The target is a helix-turn-helix transcriptional regulator from Pseudomonas, of which the sequence used here may represent a single domain. The site under study spans helices and adjoining loops, and its surface is largely charged, with arginines and aspartates lying alongside a tryptophan and a histidine. The binder is an antibody Fv, whose heavy and light chains are each numbered sequentially rather than by an antibody convention. All structures and differences in binding described here are the predictions of a computational model, and none is an experimental observation.

Target sequence: VFAALDEHPDALRRDDALYGLVATLAEVCQPWPSRGRVDFGAALRAREYLEDNLDQAVTLDDLARCAGRDRWSLSRDFRAYFGTSPHRYQTLRRLDRVRLQVRLGVGLVQAAVEAGFYDQSHMTRHFRQAFGIAPARWFTGLAAAPGSPGLGGGSRPER

Starting design: VH: QVQLVQSGAEVKKPGSSVKVSCKASGYTFTDFDISWVRQAPGQGLEYLGYIITVNGVTNYNDKFKGRVTITADKSTSTAYMELSSLRSEDTAVYYCARDSDSKDYNGMDVWGQGTMVTVSS VL: DVVMTQSPLSLPVTLGQPASISCRSSQSLLGDNGYTELYWFQQRPGQSPRRLIYKVSNRASGVPDRFSGSGSGTDFTLKISRVEAEDVGVYYCMQSMEWPITFGQGTKLEIK

Backbone model:
Amino acid sequence: VFAALDEHPDALRRDDALYGLVATLAEVCQPWPSRGRVDFGAALRAREYLEDNLDQAVTLDDLARCAGRDRWSLSRDFRAYFGTSPHRYQTLRRLDRVRLQVRLGVGLVQAAVEAGFYDQSHMTRHFRQAFGIAPARWFTGLAAAPGSPGLGGGSRPER
Amino acid sequence: QVQLVQSGAEVKKPGSSVKVSCKASGYTFTDFDISWVRQAPGQGLEYLGYIITVNGVTNYNDKFKGRVTITADKSTSTAYMELSSLRSEDTAVYYCARDSDSKDYNGMDVWGQGTMVTVSS
Amino acid sequence: DVVMTQSPLSLPVTLGQPASISCRSSQSLLGDNGYTELYWFQQRPGQSPRRLIYKVSNRASGVPDRFSGSGSGTDFTLKISRVEAEDVGVYYCMQSMEWPITFGQGTKLEIK
């Protein structure tokens, strides 16, 4: 249930590396007739659509339409090629966006909403599920560099 | 105002084919998928398959393997279901239904009136 | 295929009394987005099916509040708090989690 990546702050980078490996293996392992049901191209098109619409609500039906695949087959293709569901992929990518924005000085509330979460509480639940700790504690640990005032007060100054 | 109107009842002989039409009105046809479901007399509901109306992608229940073809004509906002090699057990009411929302899937929300197909010698 | 099993298949009920219909799936209907893909339909005599409940517990537009749905995972229930004459018909659960879409056998509700 938990991704093998939940203990590392670069979880989405490892996911990107895994996606590259899966794509390479699929190309090398040319589908045999018994495997003709898996559509690598559809999975890639769905990923591209998710990346272009990261902050938007995206349904399996949206992905099916853009990928030229029924929604049930697309879900299976995506899991087969990327090792995760489209919804979990989007959630992890949104969390990566939040982490980047907070490092750049954006507050947690604003970063959560701009990444596509309903609110900070929604983002915090998924953040804890993915990384094992709350966002405020995670950023306290990362802001160990000199002159980072957010560590002392638990809140970040506006920049 | 959202409506699905199906073609009229049909009586067919075993071995023949039937094609049922489903005309949509009151909404943007390509924003929703169309599913087909049948019901033999006195029996439950049985799913046949569906079509993504915007691009023509289909999937079929393997139970009807090779006998069902679902199509859509965007210019007339009409979906079709064709069942070939008819048998007596294909006697049923055939329904079309609007299946998926472009923004939020919530099941088959609008159903056609049904088309009785009777297969007899 | 996901097997949907309804109980009871025949449900005679006295007017004004509650009714309860069970639906069990052969596997979890919980999707990766947190929604459970379980639906209820009503078919009155001589009519097309009508959506009653979507995603376990949400009433469709125009459905009276005496209808409610509940459940999770593999076990689901449709309840009618006070049966009225217009509730006569057959009730079906449906799953859309796995292809192909499958229905329960139906529960025929009658006034005794």

In the starting design, heavy Asp33 forms a salt bridge with target Arg65, although it also lies near the like charge of target Asp61. CDR-H2 follows the target from Arg65 to Trp72, and CDR-L3 also gathers around that tryptophan. CDR-L1 reaches target Arg79, Ser85 and His87, while CDR-H3 meets target Asp61 and Arg71. This design is the initial running best, and each candidate is built from, and compared with, the running best at that point.

The first candidate, heavy F32Y, is expected to leave affinity about the same. Heavy Phe32, in CDR-H1, has no consistent contact with the target, and the tyrosine only grazes target Arg65, so its added hydroxyl appears to find little to do. A salt bridge between light Glu37 and target Arg71 disappears without an evident net cost. The change is not carried forward.

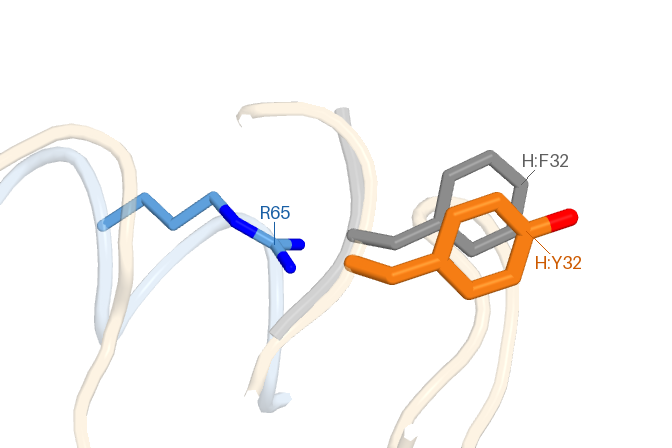
Heavy F32Y is shown near target Arg65, with the old side chain in gray, the new one in orange and the target in blue. Each close-up shows one of several predicted models, with close polar atoms joined by dashes; some don't hold up in repeat predictions, and the text doesn't count them.

Light N33S is expected to reduce affinity sharply. In CDR-L1, Asn33 rests against target His87, whereas the serine variant cannot be placed reliably on the target. Serine remains polar but is shorter, and may fail to cover the histidine ring as the amide does. Asparagine is retained.

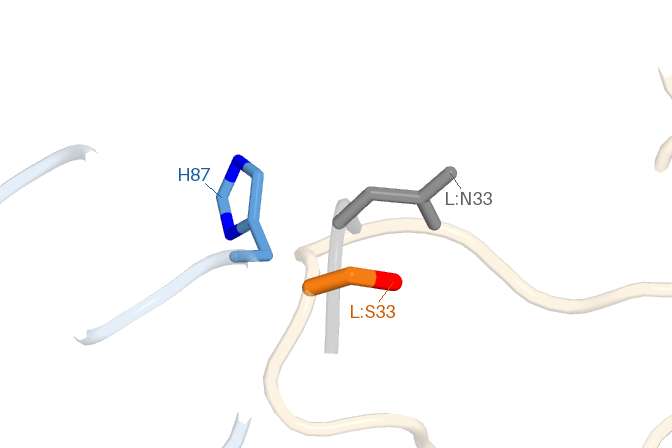
Light N33S is shown beside target His87.

With heavy N55D, the change is expected to reduce affinity greatly. Heavy Asn55, in CDR-H2, forms a hydrogen bond to the backbone of target Arg65, and no dependable complex emerges with aspartate in its place. The two side chains are nearly identical in shape, but ionized aspartate cannot donate a hydrogen bond. If the partner is a backbone carbonyl, the change would trade attraction for repulsion, however suitable a negative charge might seem near an arginine. The starting design remains the running best.

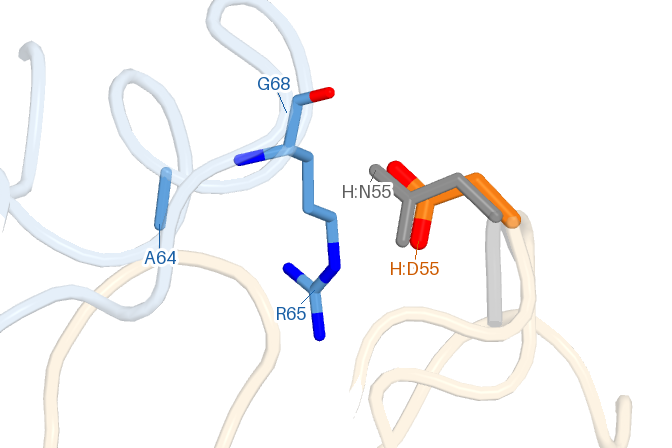
Heavy N55D is superimposed on the earlier design's pose, with target Ala64, Arg65 and Gly68.

The next candidate, light N33Y, is expected to reduce affinity by a wide margin. An aromatic ring could in principle stack on target His87, which light Asn33 contacts, but the bound arrangement becomes uncertain. Since both a smaller and a larger side chain fare poorly, this position plausibly depends on the particular size and polarity of asparagine. The change is set aside.

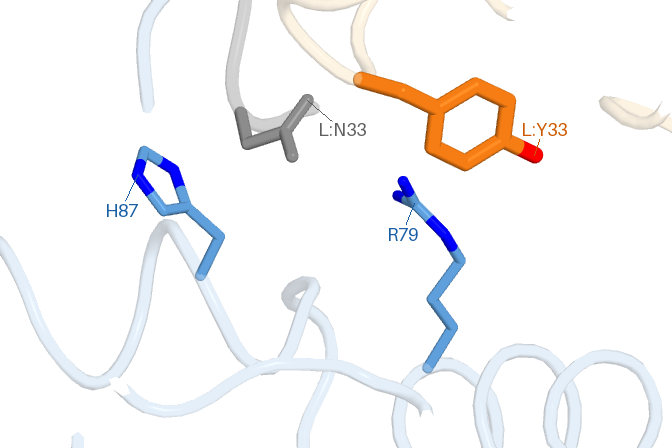
Light N33Y is shown with target Arg79 and His87.

In CDR-L3, light M97Y is expected to reduce affinity substantially. Light Met97 makes only marginal contact with target Trp72, and the tyrosine variant has no well-defined placement. So slight an original contact does not explain so large an effect, although a rigid ring may be harder for the loop to accommodate than a flexible aliphatic chain. The running best is unchanged.

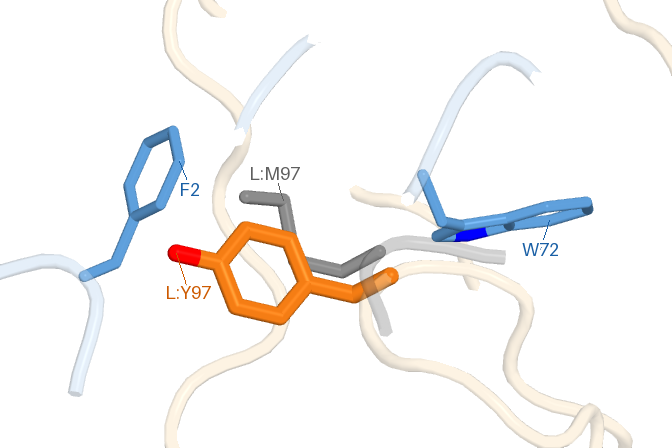
Light M97Y is shown with target Phe2 and Trp72.

The paired changes heavy I52Q+S100G are expected to enhance affinity. In CDR-H2, Ile52 merely brushes target Ala64, Arg65, Arg69 and Asp70. Glutamine instead lies against target Arg65 and forms a hydrogen bond to the backbone of target Arg69, which an isoleucine side chain cannot do. In CDR-H3, Ser100 gives up its hydrogen bond to target Asp61, leaving a glycine in faint contact with target Asp61 and Arg65, and heavy Tyr105 loses its packing against target Arg71. The new contacts suggest a role for glutamine, but this comparison alone cannot apportion the gain. Both changes enter the new running best.

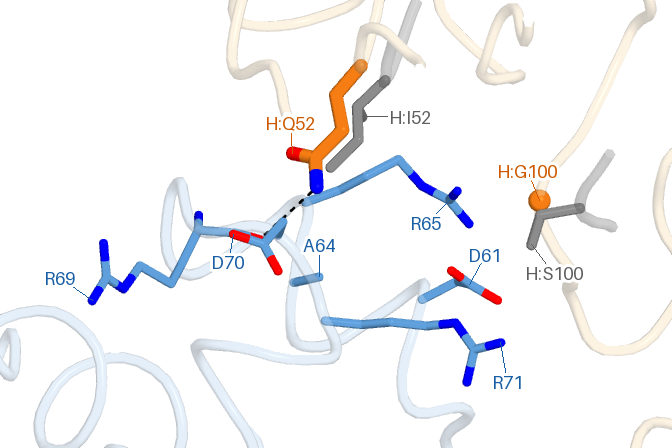
Heavy I52Q+S100G is shown among target Asp61, Ala64, Arg65, Arg69, Asp70 and Arg71.

Heavy N59Q + light D32I is expected to reduce affinity severely. Heavy Asn59, in CDR-H2, both contacts and hydrogen-bonds to target Asp70. Light Asp32, in CDR-L1, forms a salt bridge with target Arg79 and sits against target Ser85, with which it shares a hydrogen bond. The candidate yields no trustworthy bound structure. Glutamine may overreach its partner, and isoleucine can supply neither charge nor side-chain hydrogen bonds, but the two effects cannot be separated here. Neither change is kept.

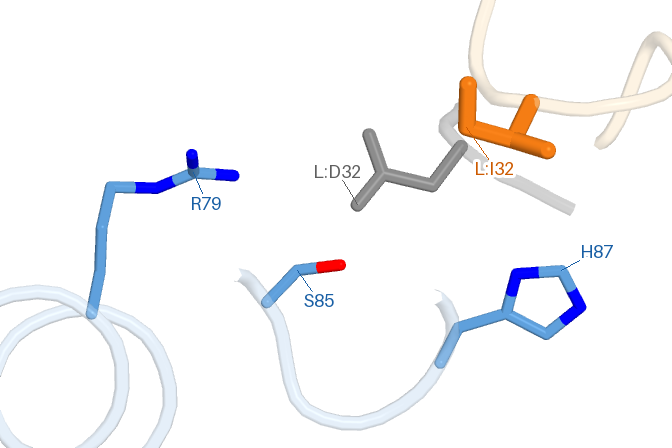
Light D32I is overlaid on the earlier design's pose, with target Arg79, Ser85 and His87.

Heavy Q52I, which restores isoleucine while keeping heavy Gly100, is expected to reduce affinity. The packing against target Arg65 and the hydrogen bond to the target Arg69 backbone give way to a contact with target Ala64, and heavy Val57 gains a contact with target Asp70. This candidate isolates the contribution of glutamine, whose amide apparently suits the exposed backbone better than a branched hydrocarbon does. It leaves open whether the glycine is helpful in itself. Heavy Gln52 stays.

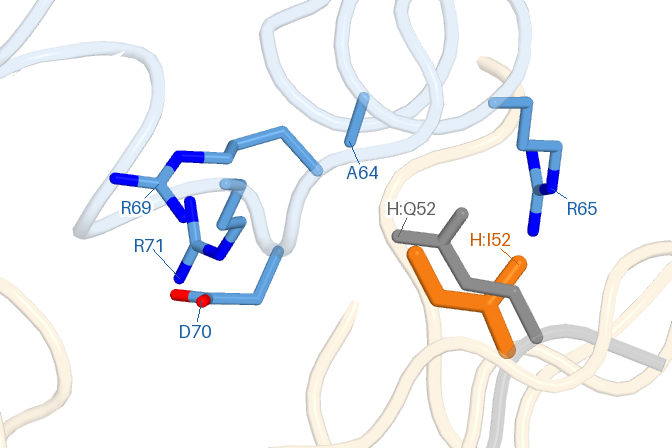
Heavy Q52I is shown with target Ala64, Arg65, Arg69, Asp70 and Arg71.

Introducing heavy N55W is expected to reduce affinity strongly. Where heavy Asn55 bonds to the backbone of target Arg65, the tryptophan variant gives no reliable geometry to inspect. Tryptophan has a hydrogen-bond donor, but carries it on a large ring that is unlikely to occupy the position of the amide. Together with the aspartate result, this suggests a need for both compactness and a donor, and the change is discarded.

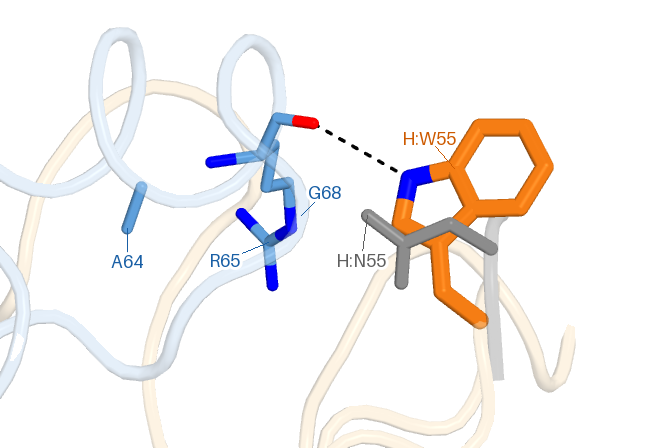
Heavy N55W is shown near target Ala64, Arg65 and Gly68.

For light M97L, affinity is expected to remain essentially unchanged. In place of the glancing contact made by methionine, Leu97 forms a hydrogen bond to target Trp72 through its own backbone. Heavy Tyr105 regains its contact with target Arg71, while light Asp32 loses its hydrogen bond to target Ser85. These gains and losses may offset one another, and the running best keeps methionine.

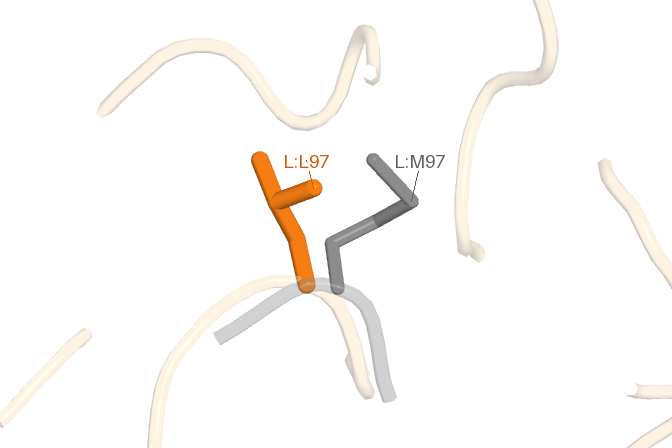
The old and new side chains of light M97L are shown in close-up.

Light D32L is expected to reduce affinity drastically. Leucine branches much as aspartate does, but cannot reproduce its salt bridge with target Arg79 or its hydrogen bond to target Ser85, and the position of the antibody becomes uncertain. Because this change is made alone, it shows that replacing light Asp32 can be sufficient for a large predicted loss. The earlier isoleucine candidate is consistent with the same need for a polar, probably acidic, residue. Aspartate is preserved.

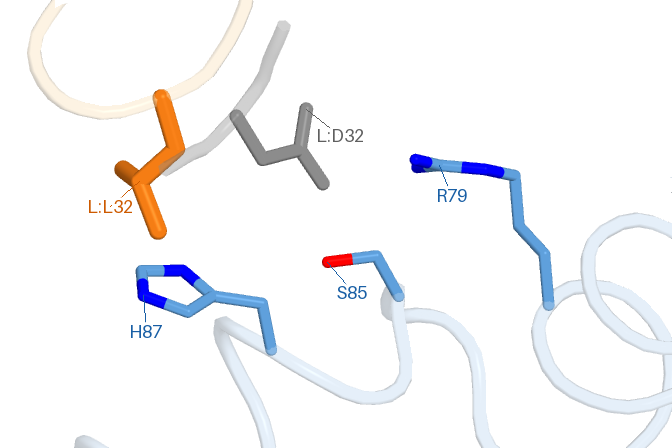
Light D32L is superimposed on the earlier design's pose, beside target Arg79, Ser85 and His87.

The combination heavy N55R + light S96M is expected to reduce affinity greatly. In the running best, heavy Asn55 bonds to the target Arg65 backbone, while light Ser96, in CDR-L3, hydrogen-bonds to target Arg71 and Trp72 through its backbone and to Arg71 through its hydroxyl. No convincing complex is obtained with the replacements. Arginine brings positive charge toward an arginine-rich stretch, and methionine exchanges a hydroxyl for bulk, so either or both could be responsible. Both are dropped.

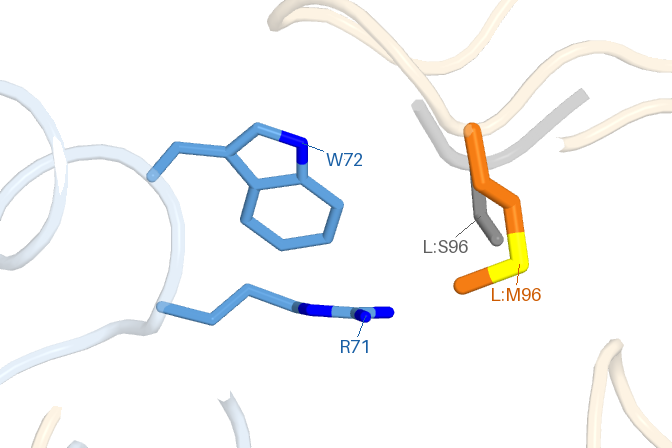
Light S96M is shown with target Arg71 and Trp72.

Light W99Y, also in CDR-L3, is expected to enhance affinity. Tyrosine preserves the contact that light Trp99 makes with target Trp72, and further packing appears on the other chain, between heavy Val57 and target Asp70 and between heavy Asn59 and target Trp72. One interpretation is that the smaller aromatic ring allows CDR-H2 to settle more closely around the target tryptophan. This candidate becomes the running best.

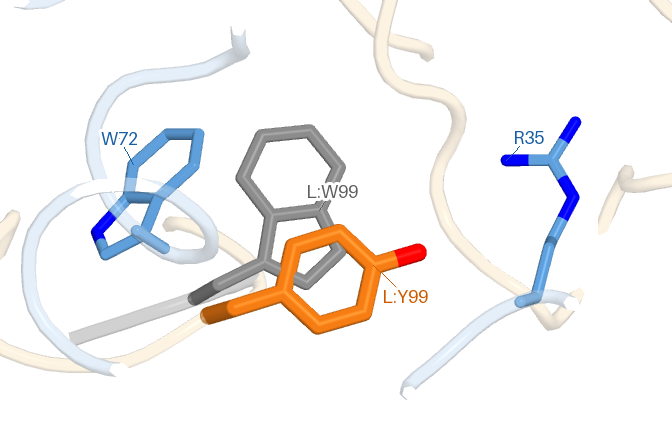
Light W99Y is shown with target Arg35 and Trp72.

Made in the presence of light Tyr99, light M97L is expected to enhance affinity. The marginal contact of methionine again gives way to a hydrogen bond from the leucine backbone to target Trp72, and this time the backbone of light Asp32 also gains a hydrogen bond to target His87. Since the bond at position 97 involves the main chain, leucine probably acts by influencing the shape of the loop. That bond also forms in the earlier, neutral candidate, so the benefit appears to depend on the neighbouring tyrosine. The change is carried forward.

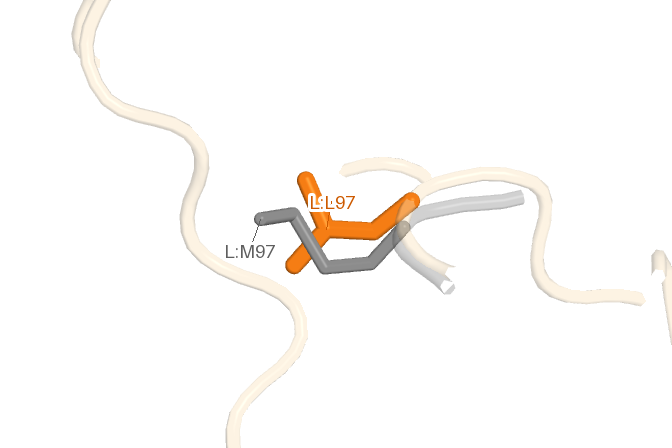
Light M97L is shown in close-up, with both the methionine and the leucine drawn.

The best design overall combines heavy I52Q+S100G with light M97L+W99Y. Together these changes are expected to enhance affinity greatly over the starting design, and the interface is predicted with confidence.

Final design: VH: QVQLVQSGAEVKKPGSSVKVSCKASGYTFTDFDISWVRQAPGQGLEYLGYIQTVNGVTNYNDKFKGRVTITADKSTSTAYMELSSLRSEDTAVYYCARDGDSKDYNGMDVWGQGTMVTVSS VL: DVVMTQSPLSLPVTLGQPASISCRSSQSLLGDNGYTELYWFQQRPGQSPRRLIYKVSNRASGVPDRFSGSGSGTDFTLKISRVEAEDVGVYYCMQSLEYPITFGQGTKLEIK

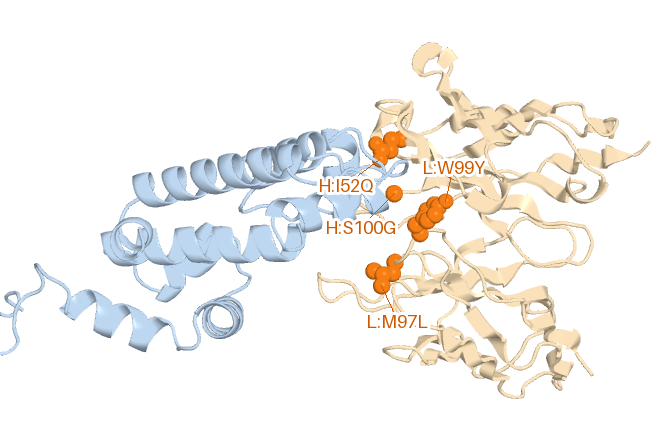
The whole final complex is shown with the target in pale blue, the binder in pale orange and the side chains that differ from the start as orange spheres.

The predictions favor a binder that surrounds target Trp72 with moderately sized side chains and meets the nearby backbone with neutral polar groups. Heavy Tyr50 and Asn59 and light Tyr99 and Ile101 enclose the tryptophan, while the backbones of light Ser96 and Leu97 supply hydrogen bonds. Tyrosine is preferred to tryptophan at light position 99 and, in its company, leucine to methionine at light position 97. Along target Arg65 to Arg69, the favored residues are the amides heavy Gln52 and Asn55, accompanied by packing from heavy Val54 and Val57 and the salt bridge of heavy Asp33, none of which is varied here. Next to heavy Gly100, the backbone of heavy Asp101 engages target Thr59 and Asp61. In CDR-L1, the predictions favor an acidic light Asp32 facing target Arg79 and a compact amide, light Asn33, against target His87. They disfavor charge or bulk at heavy position 55, a return to isoleucine at heavy position 52, aliphatic residues at light position 32, serine or tyrosine at light position 33, and tyrosine at light position 97.